# Mutating a minibinder against an ESAT-6-like protein

The target is an ESAT-6-like protein from Lachnospiraceae.

Target sequence: MDGNILVTPGELTKNAAEFTSAGNNMYQIANNMLQTAQSLSGIWSGEAANTYMNNFKRFQGSFDKLKRIIDKHSEALTELANLYQQAEQQNVEAASDFRNVLE

Starting binder sequence: DEEIVERAADTLEELVEELESSPDTSYDSIKRVLYSAAKILVKLIKEAIKDLDPGDEEGREKLEEYAEKLKEFMDKLS

Co-folded model of the target and the binder:
Amino acid sequence: MDGNILVTPGELTKNAAEFTSAGNNMYQIANNMLQTAQSLSGIWSGEAANTYMNNFKRFQGSFDKLKRIIDKHSEALTELANLYQQAEQQNVEAASDFRNVLE
Amino acid sequence: DEEIVERAADTLEELVEELESSPDTSYDSIKRVLYSAAKILVKLIKEAIKDLDPGDEEGREKLEEYAEKLKEFMDKLS
């Protein structure tokens, strides 16, 4: 009855899918950009090229970690949506029928 | 510029570590980090373009394409 809790199972599932999609999209763009920049490193001279390559590896590591965090959060949202969906299912079955008629 | 690239890597690492160590990761905090990460990558692309051989037109076009994709990504997050 509290109007401040308006998150539905469908919204949680949609948010989880959006997070996974956003994380994958960002990861792909970042990796493609870094690979492209690495192919250009032969044009960059001397110690500057080494510095860029070292920092590109740091970027790759950070994006790997970020993707894992996003995927873990997306899994948590999906699990929460499933729990809410089960609670809704039980309420519907209790109101309409007693024997799980259409399973 | 090497210093800008190194500072950008530091900033991204700090953002991700803060997100990882947060006990209550939220939808808004993840969006904020994704937005900031994309913004950092756009800055990195601009620095790479400055150091690119002027004759490498294909490399420049490719990097600019990624910057545009990142800006579109940022718009969808906001």

All structures and effects on binding described here are a model's predictions, and none has been measured.

## Asp10Leu

Asp10, in the binder's first helix, forms a salt bridge with the target's Arg58. What happens when leucine replaces it?

The variant is predicted to bind about as well as the starting design, which remains the template. Leu10 only grazes Arg58. The bridge seems dispensable, perhaps because the binder's Glu13 also pairs with that arginine.

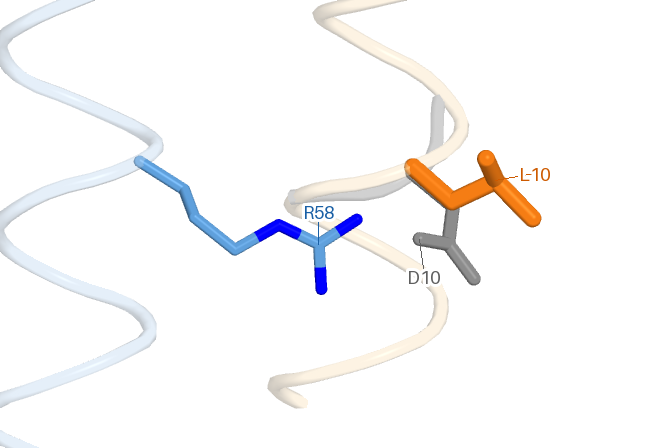
Asp10Leu beside the target's Arg58, with the old side chain in gray, the new one in orange and target residues in blue. The close-ups each come from a single predicted structure, whose polar contacts are dashed; the description keeps to bonds found in a majority of the models.

## Tyr27Ser

In the binder's second helix, Tyr27 rests against the target's Asn15 and Phe19 and hydrogen-bonds to Glu18. How does a small serine fare here?

This variant is a better predicted binder and becomes the template. Ser27 keeps the Phe19 contact and hydrogen-bonds to the target's His73, while the binder's Lys31 now reaches Phe19. Removing the bulky ring may let this end of the helix settle more comfortably.

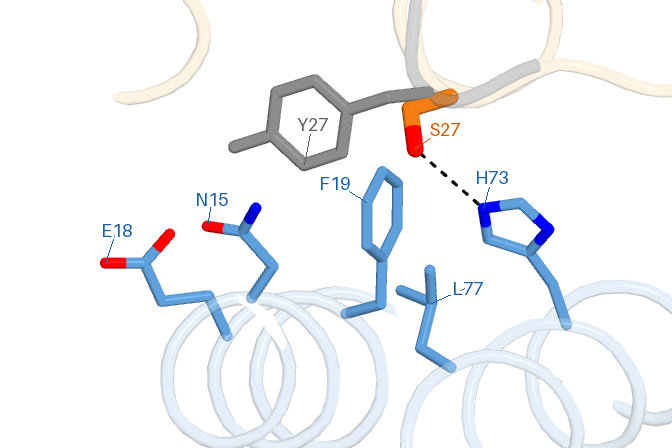
Tyr27Ser with the target's Asn15, Glu18, Phe19, His73 and Leu77.

## Tyr66Arg

Tyr66, in the binder's third helix, lies against the target's Asn32, Met33 and Thr36. What does arginine do in its place?

The variant is predicted to bind far worse and is dropped. The model cannot dock it with confidence, so there are no reliable new contacts to inspect. A positive charge may be hard to accommodate beside these uncharged residues.

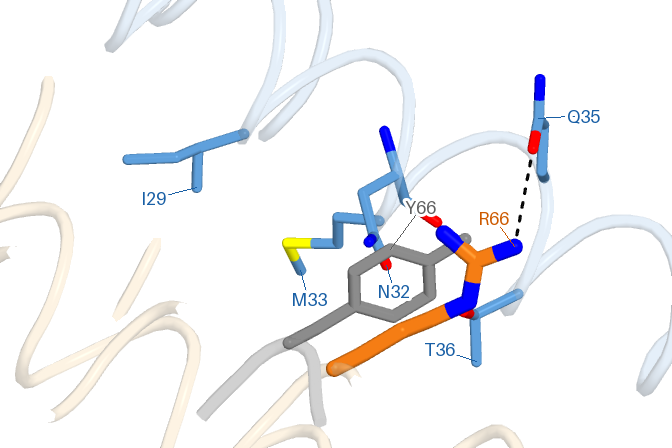
Tyr66Arg with the target's Ile29, Asn32, Met33, Gln35 and Thr36.

## Glu20Asp

The binder's Glu20, in the first helix, forms a salt bridge with the target's Lys65 and touches Ile69. Does shortening the acid matter?

Predicted binding is about the same, and the template stays. Asp20 retains both the bridge and the Ile69 contact, suggesting that either length will serve.

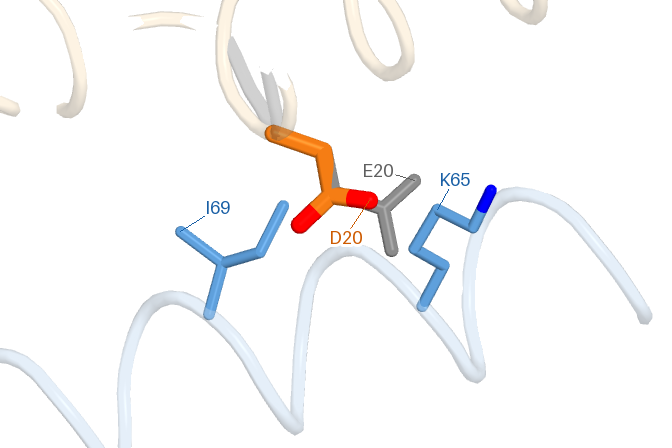
Glu20Asp with the target's Lys65 and Ile69.

## Tyr66Gln

The binder's Tyr66 still covers the target's Asn32, Met33 and Thr36. How does glutamine compare?

The variant is a comparable predicted binder and is not adopted. Of those partners, Gln66 keeps only Met33. The aromatic ring therefore looks optional, and arginine's trouble probably comes from its charge or length.

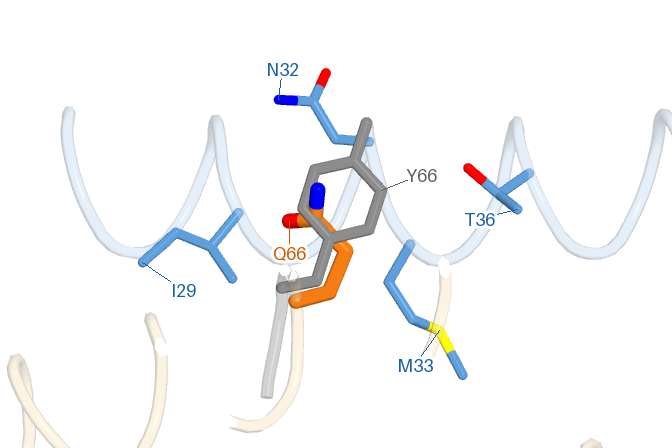
Tyr66Gln with the target's Ile29, Asn32, Met33 and Thr36.

## Ala48Met

Ala48, late in the binder's second helix, has no consistent contact with the target in this template. What follows from changing it to methionine?

The variant is predicted to bind better and takes over as the template, carrying Ser27 along. Met48 reaches the target's Met33, Ala37, Ile43, Tyr52 and Phe56, and the binder's Asp51 and Leu52 gain contacts with Tyr52 and Ile43, respectively. The long, flexible, nonpolar side chain probably fills a hydrophobic pocket that alanine leaves vacant.

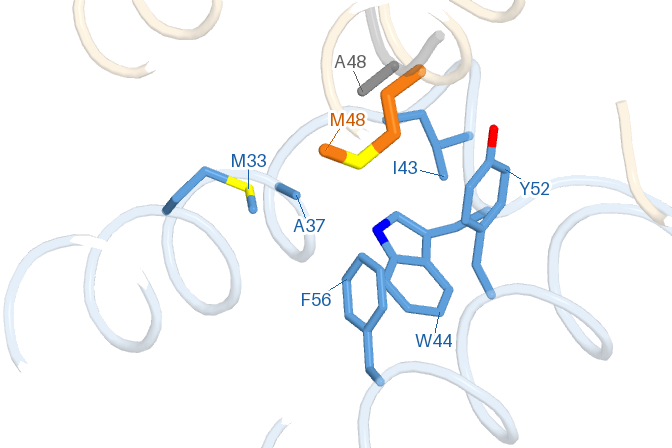
Ala48Met with the target's Met33, Ala37, Ile43, Trp44, Tyr52 and Phe56.

## Glu6Thr

Glu6, in the binder's first helix, only brushes the target's Asn55 and Arg58. What is the effect of threonine?

Predicted binding hardly moves, so Glu6 stays. Thr6 hydrogen-bonds to Asn55, while the binder's Val5 loses touch with the target's Thr51. A hydrogen bond at the interface's edge may gain little over bonding to water.

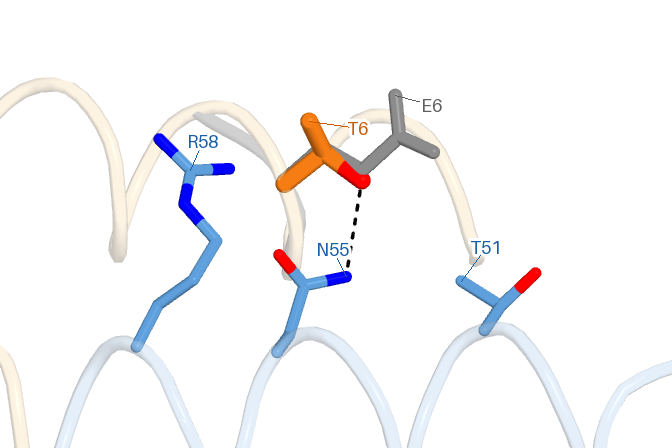
Glu6Thr with the target's Thr51, Asn55 and Arg58.

## Asp1Ser

Asp1, at the binder's N-terminus, makes no lasting contact with the target. Does serine change anything?

The variant is predicted to bind much like the template and is set aside. Ser1 skims the target's Tyr52, probably too lightly to matter.

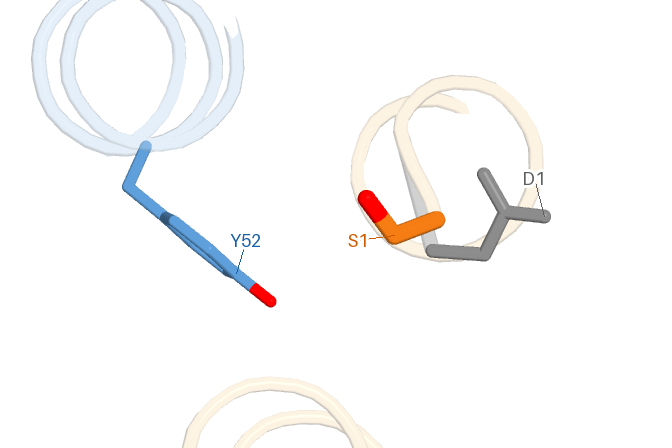
Asp1Ser beside the target's Tyr52.

## Glu17Asp

In the binder's first helix, Glu17 makes only glancing contact with the target's Lys65. How does aspartate perform?

It is an equivalent predicted binder, and the template is unchanged. Asp17 forms a salt bridge with Lys65, but water competes for exposed charges, which may explain why the pairing adds so little.

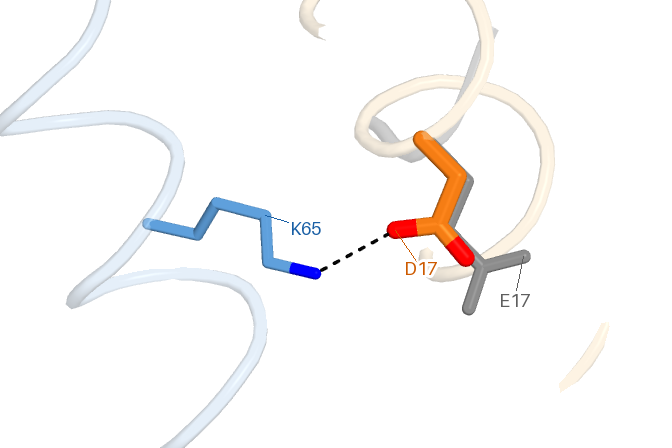
Glu17Asp beside the target's Lys65.

## Glu20Asp, revisited

In the current template, the binder's Glu20 touches the target's Ile69 without bridging to Lys65. What does aspartate do in this setting?

Again the variant is predicted to bind about equally well, and it is not kept. Asp20 touches Ile69 and restores the Lys65 bridge, another sign that pairing with this lysine counts for little.

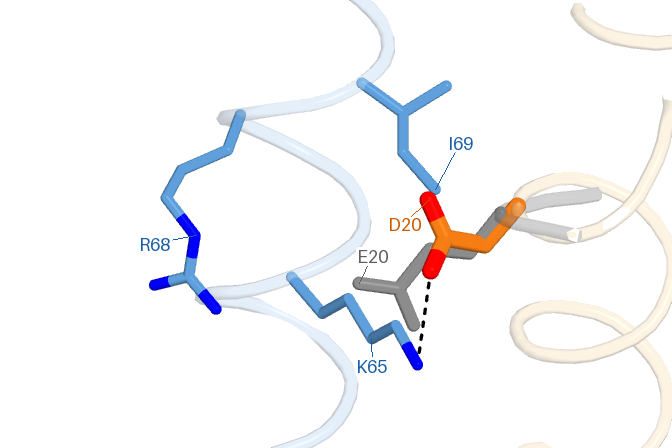
Glu20Asp with the target's Lys65, Arg68 and Ile69.

## Leu19Tyr

Leu19, in the binder's first helix, sits against the target's Ile69. What happens with tyrosine there?

The variant is a poorer predicted binder, so leucine stays. Tyr19 touches the target's Leu66 as well as Ile69, and some contacts appear elsewhere. However, the binder's Ser27 loses its hydrogen bond to His73, Ile30 leaves Ile70, and Lys31 leaves Phe19. The larger ring seems to nudge the neighboring helix out of place.

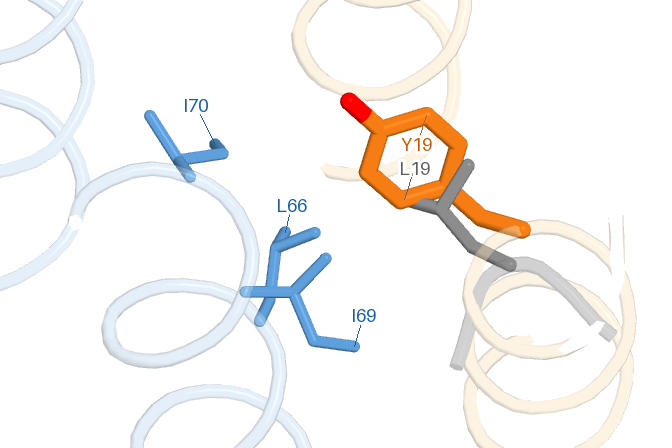
Leu19Tyr with the target's Leu66, Ile69 and Ile70.

## Glu2Ala

Near the start of the binder's first helix, Glu2 leans on the target's Thr51 and hydrogen-bonds to it. How does trimming it to alanine affect the design?

Predicted binding holds level, and the template stands. Ala2 still touches Thr51 but has no side-chain group for the hydrogen bond, which apparently contributes little.

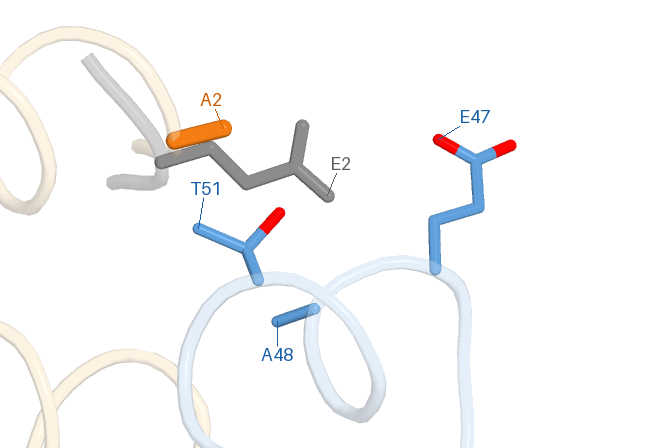
Glu2Ala with the target's Glu47, Ala48 and Thr51.

## Glu17His

The binder's Glu17 lies just within reach of the target's Lys65. What comes of substituting histidine?

The variant is predicted to bind neither better nor worse and is not carried forward. His17 finds no regular partner on the target. With both aspartate and histidine making no real difference, this position looks peripheral.

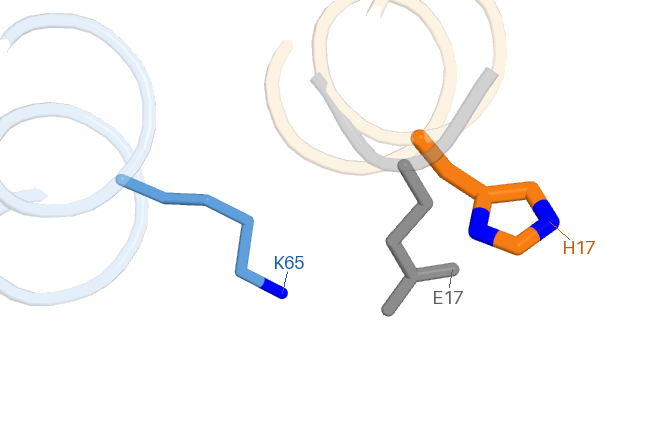
Glu17His beside the target's Lys65.

## Leu34Ile

Leu34, midway along the binder's second helix, contacts the target's Met26 and Ile70. Does its isomer isoleucine behave differently?

The variant is a similar predicted binder, and leucine is retained. Ile34 keeps Ile70 and trades Met26 for Phe19, while the binder's Glu20 and Ile30 slip off Ile69 and Ile70, respectively. This nonpolar patch appears to accept either shape.

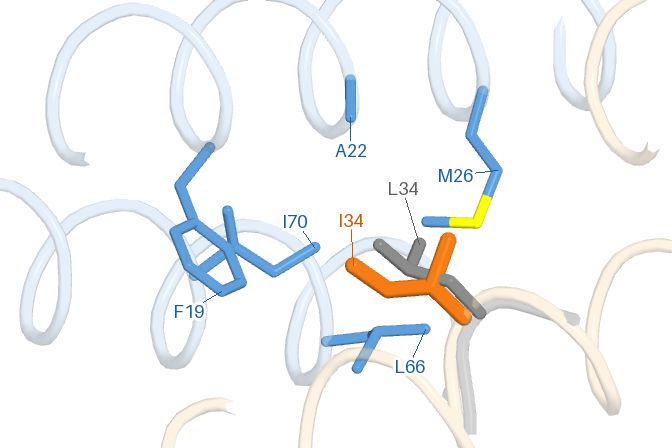
Leu34Ile with the target's Phe19, Ala22, Met26, Leu66 and Ile70.

## Glu6Asp

The binder's Glu6 remains in faint contact with the target's Asn55 and Arg58. What does a shorter acid do?

Predicted binding is essentially unchanged, as is the template. Like threonine, Asp6 hydrogen-bonds to Asn55 without a clear benefit, which again suggests that this bond is worth little.

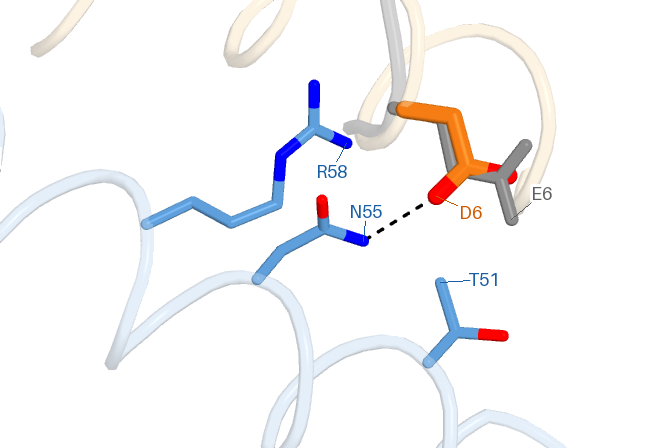
Glu6Asp with the target's Thr51, Asn55 and Arg58.

## Leu41Ala

Leu41, in the binder's second helix, nestles against the target's Ala30 and Phe63. What is the result of cutting it back to alanine?

The variant is predicted to bind on a par with the template and does not replace it. Ala41 touches the target's Met33 instead. The binder's Ala37 loses Phe63, while its Ala38 gains Met26 and its Lys69 gains Ile29. Small shifts in packing may make up for the missing bulk.

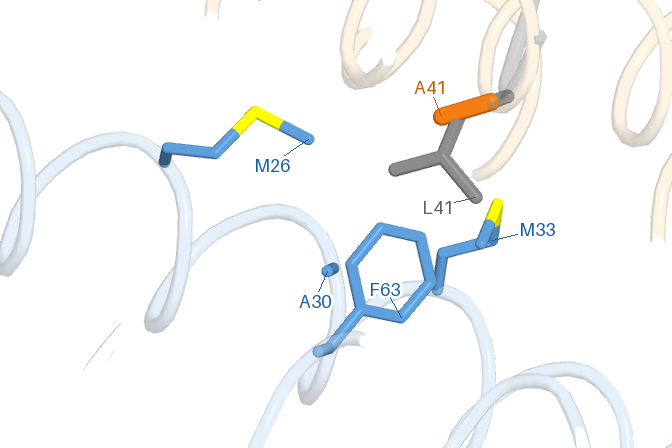
Leu41Ala with the target's Met26, Ala30, Met33 and Phe63.

## Glu13Leu

Glu13, in the binder's first helix, lies along the target's Arg58 and forms a salt bridge with it. How does leucine fare here?

This is a far poorer predicted binder and is discarded. No dependable binding arrangement emerges, so the cause is uncertain. Since the same substitution is tolerated at the binder's Asp10, Glu13 may be the more important partner for Arg58, although added hydrophobicity could also favor competing placements.

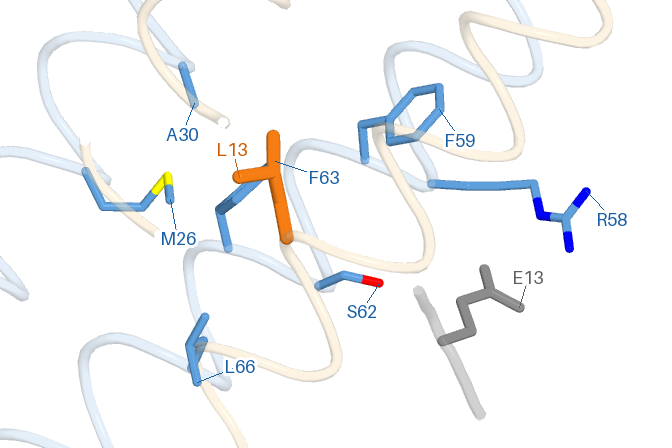
Glu13Leu, with the variant laid onto the template's pose, shown with the target's Met26, Ala30, Arg58, Phe59, Ser62, Phe63 and Leu66.

## Leu12Tyr

The binder's Leu12, also in the first helix, fits against the target's Phe59, Ser62 and Phe63. What does tyrosine do among these residues?

The variant is predicted to bind worse, and Leu12 stays. Tyr12 keeps Phe59 and Ser62 and hydrogen-bonds to the backbone of Phe63. Despite gains along the binder's second helix, its Val5 loses Thr51 and Tyr52, and its Ala8 loses Phe59. The ring probably takes too much room and lifts the start of the first helix.

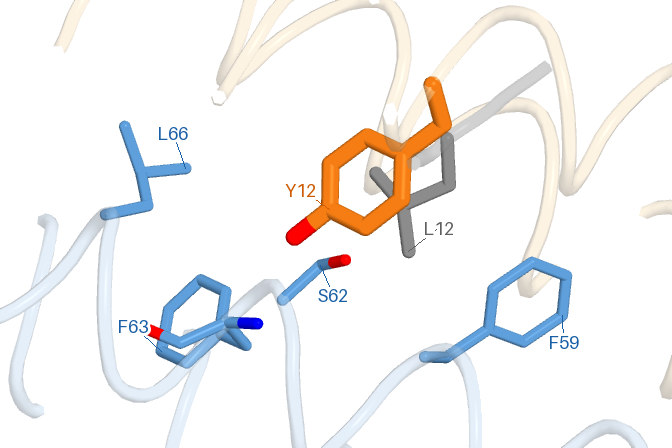
Leu12Tyr with the target's Phe59, Ser62, Phe63 and Leu66.

## Leu41Lys

The binder's Leu41 contacts the target's Ala30 and Phe63. How does the design respond to lysine?

The variant is predicted to bind far worse and is not adopted. Lys41 touches Ala30, Met33 and Phe63, but the binder's Met48 loses Met33, Val5 loses Thr51, and Glu13 no longer lies along Arg58. Because alanine is tolerated, the likely cost is burying a charge among nonpolar residues.

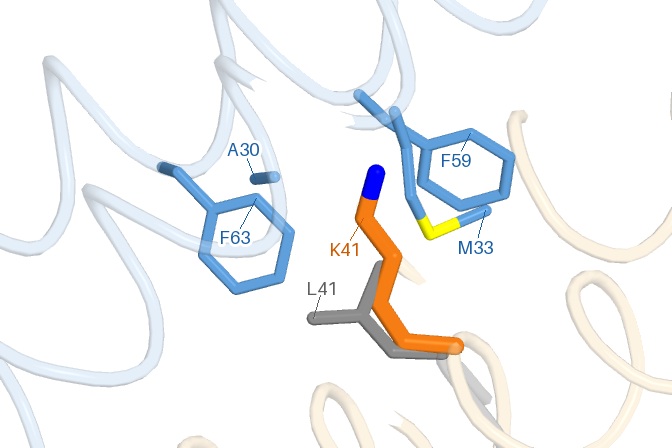
Leu41Lys, with the old binder laid onto the new pose, shown with the target's Ala30, Met33, Phe59 and Phe63.

## The resulting design

The best design carries Tyr27Ser and Ala48Met. It is predicted to bind far better than the starting design, and its interface is modelled with confidence.

Final binder sequence: DEEIVERAADTLEELVEELESSPDTSSDSIKRVLYSAAKILVKLIKEMIKDLDPGDEEGREKLEEYAEKLKEFMDKLS

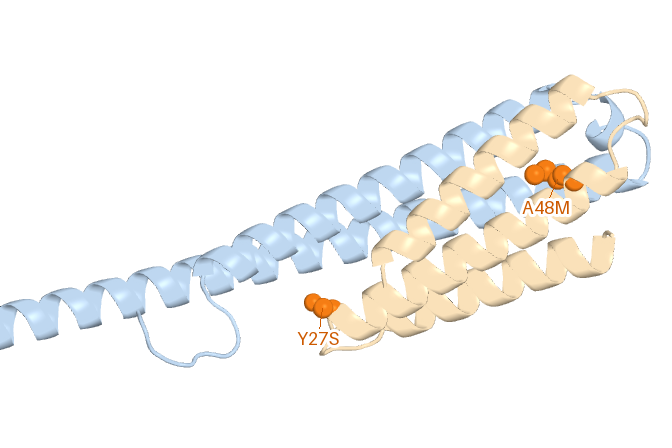
The whole final complex, with the target in pale blue, the binder in pale orange and the side chains that differ from the start as orange spheres.

## What this target wants from a binder

The predictions favor a close, mostly nonpolar fit along the target's helices. At binder position 48, they favor a long hydrophobic side chain such as methionine, reaching the pocket formed by the target's Met33, Ala37, Ile43, Tyr52 and Phe56. At position 27, they prefer a small serine, able to hydrogen-bond to the target's His73, over tyrosine.

Between those sites, leucine suits binder position 12, against the target's Phe59 and Phe63, and position 19, against Ile69. Tyrosine is disfavored at both, probably for its bulk. Position 34 accepts leucine or isoleucine, position 41 leucine or alanine, and position 66 tyrosine or glutamine. Lysine at 41 and arginine at 66 are best avoided, as both carry large predicted penalties.

Among the acidic residues, the binder's Glu13, paired with the target's Arg58, looks the most worth keeping. The mutations tried at binder positions 1, 2, 6, 10, 17 and 20 leave predicted binding about the same, even when they add a hydrogen bond or salt bridge. Overall, the predictions favor filling the hydrophobic pocket, avoiding crowding and keeping charge away from the nonpolar core.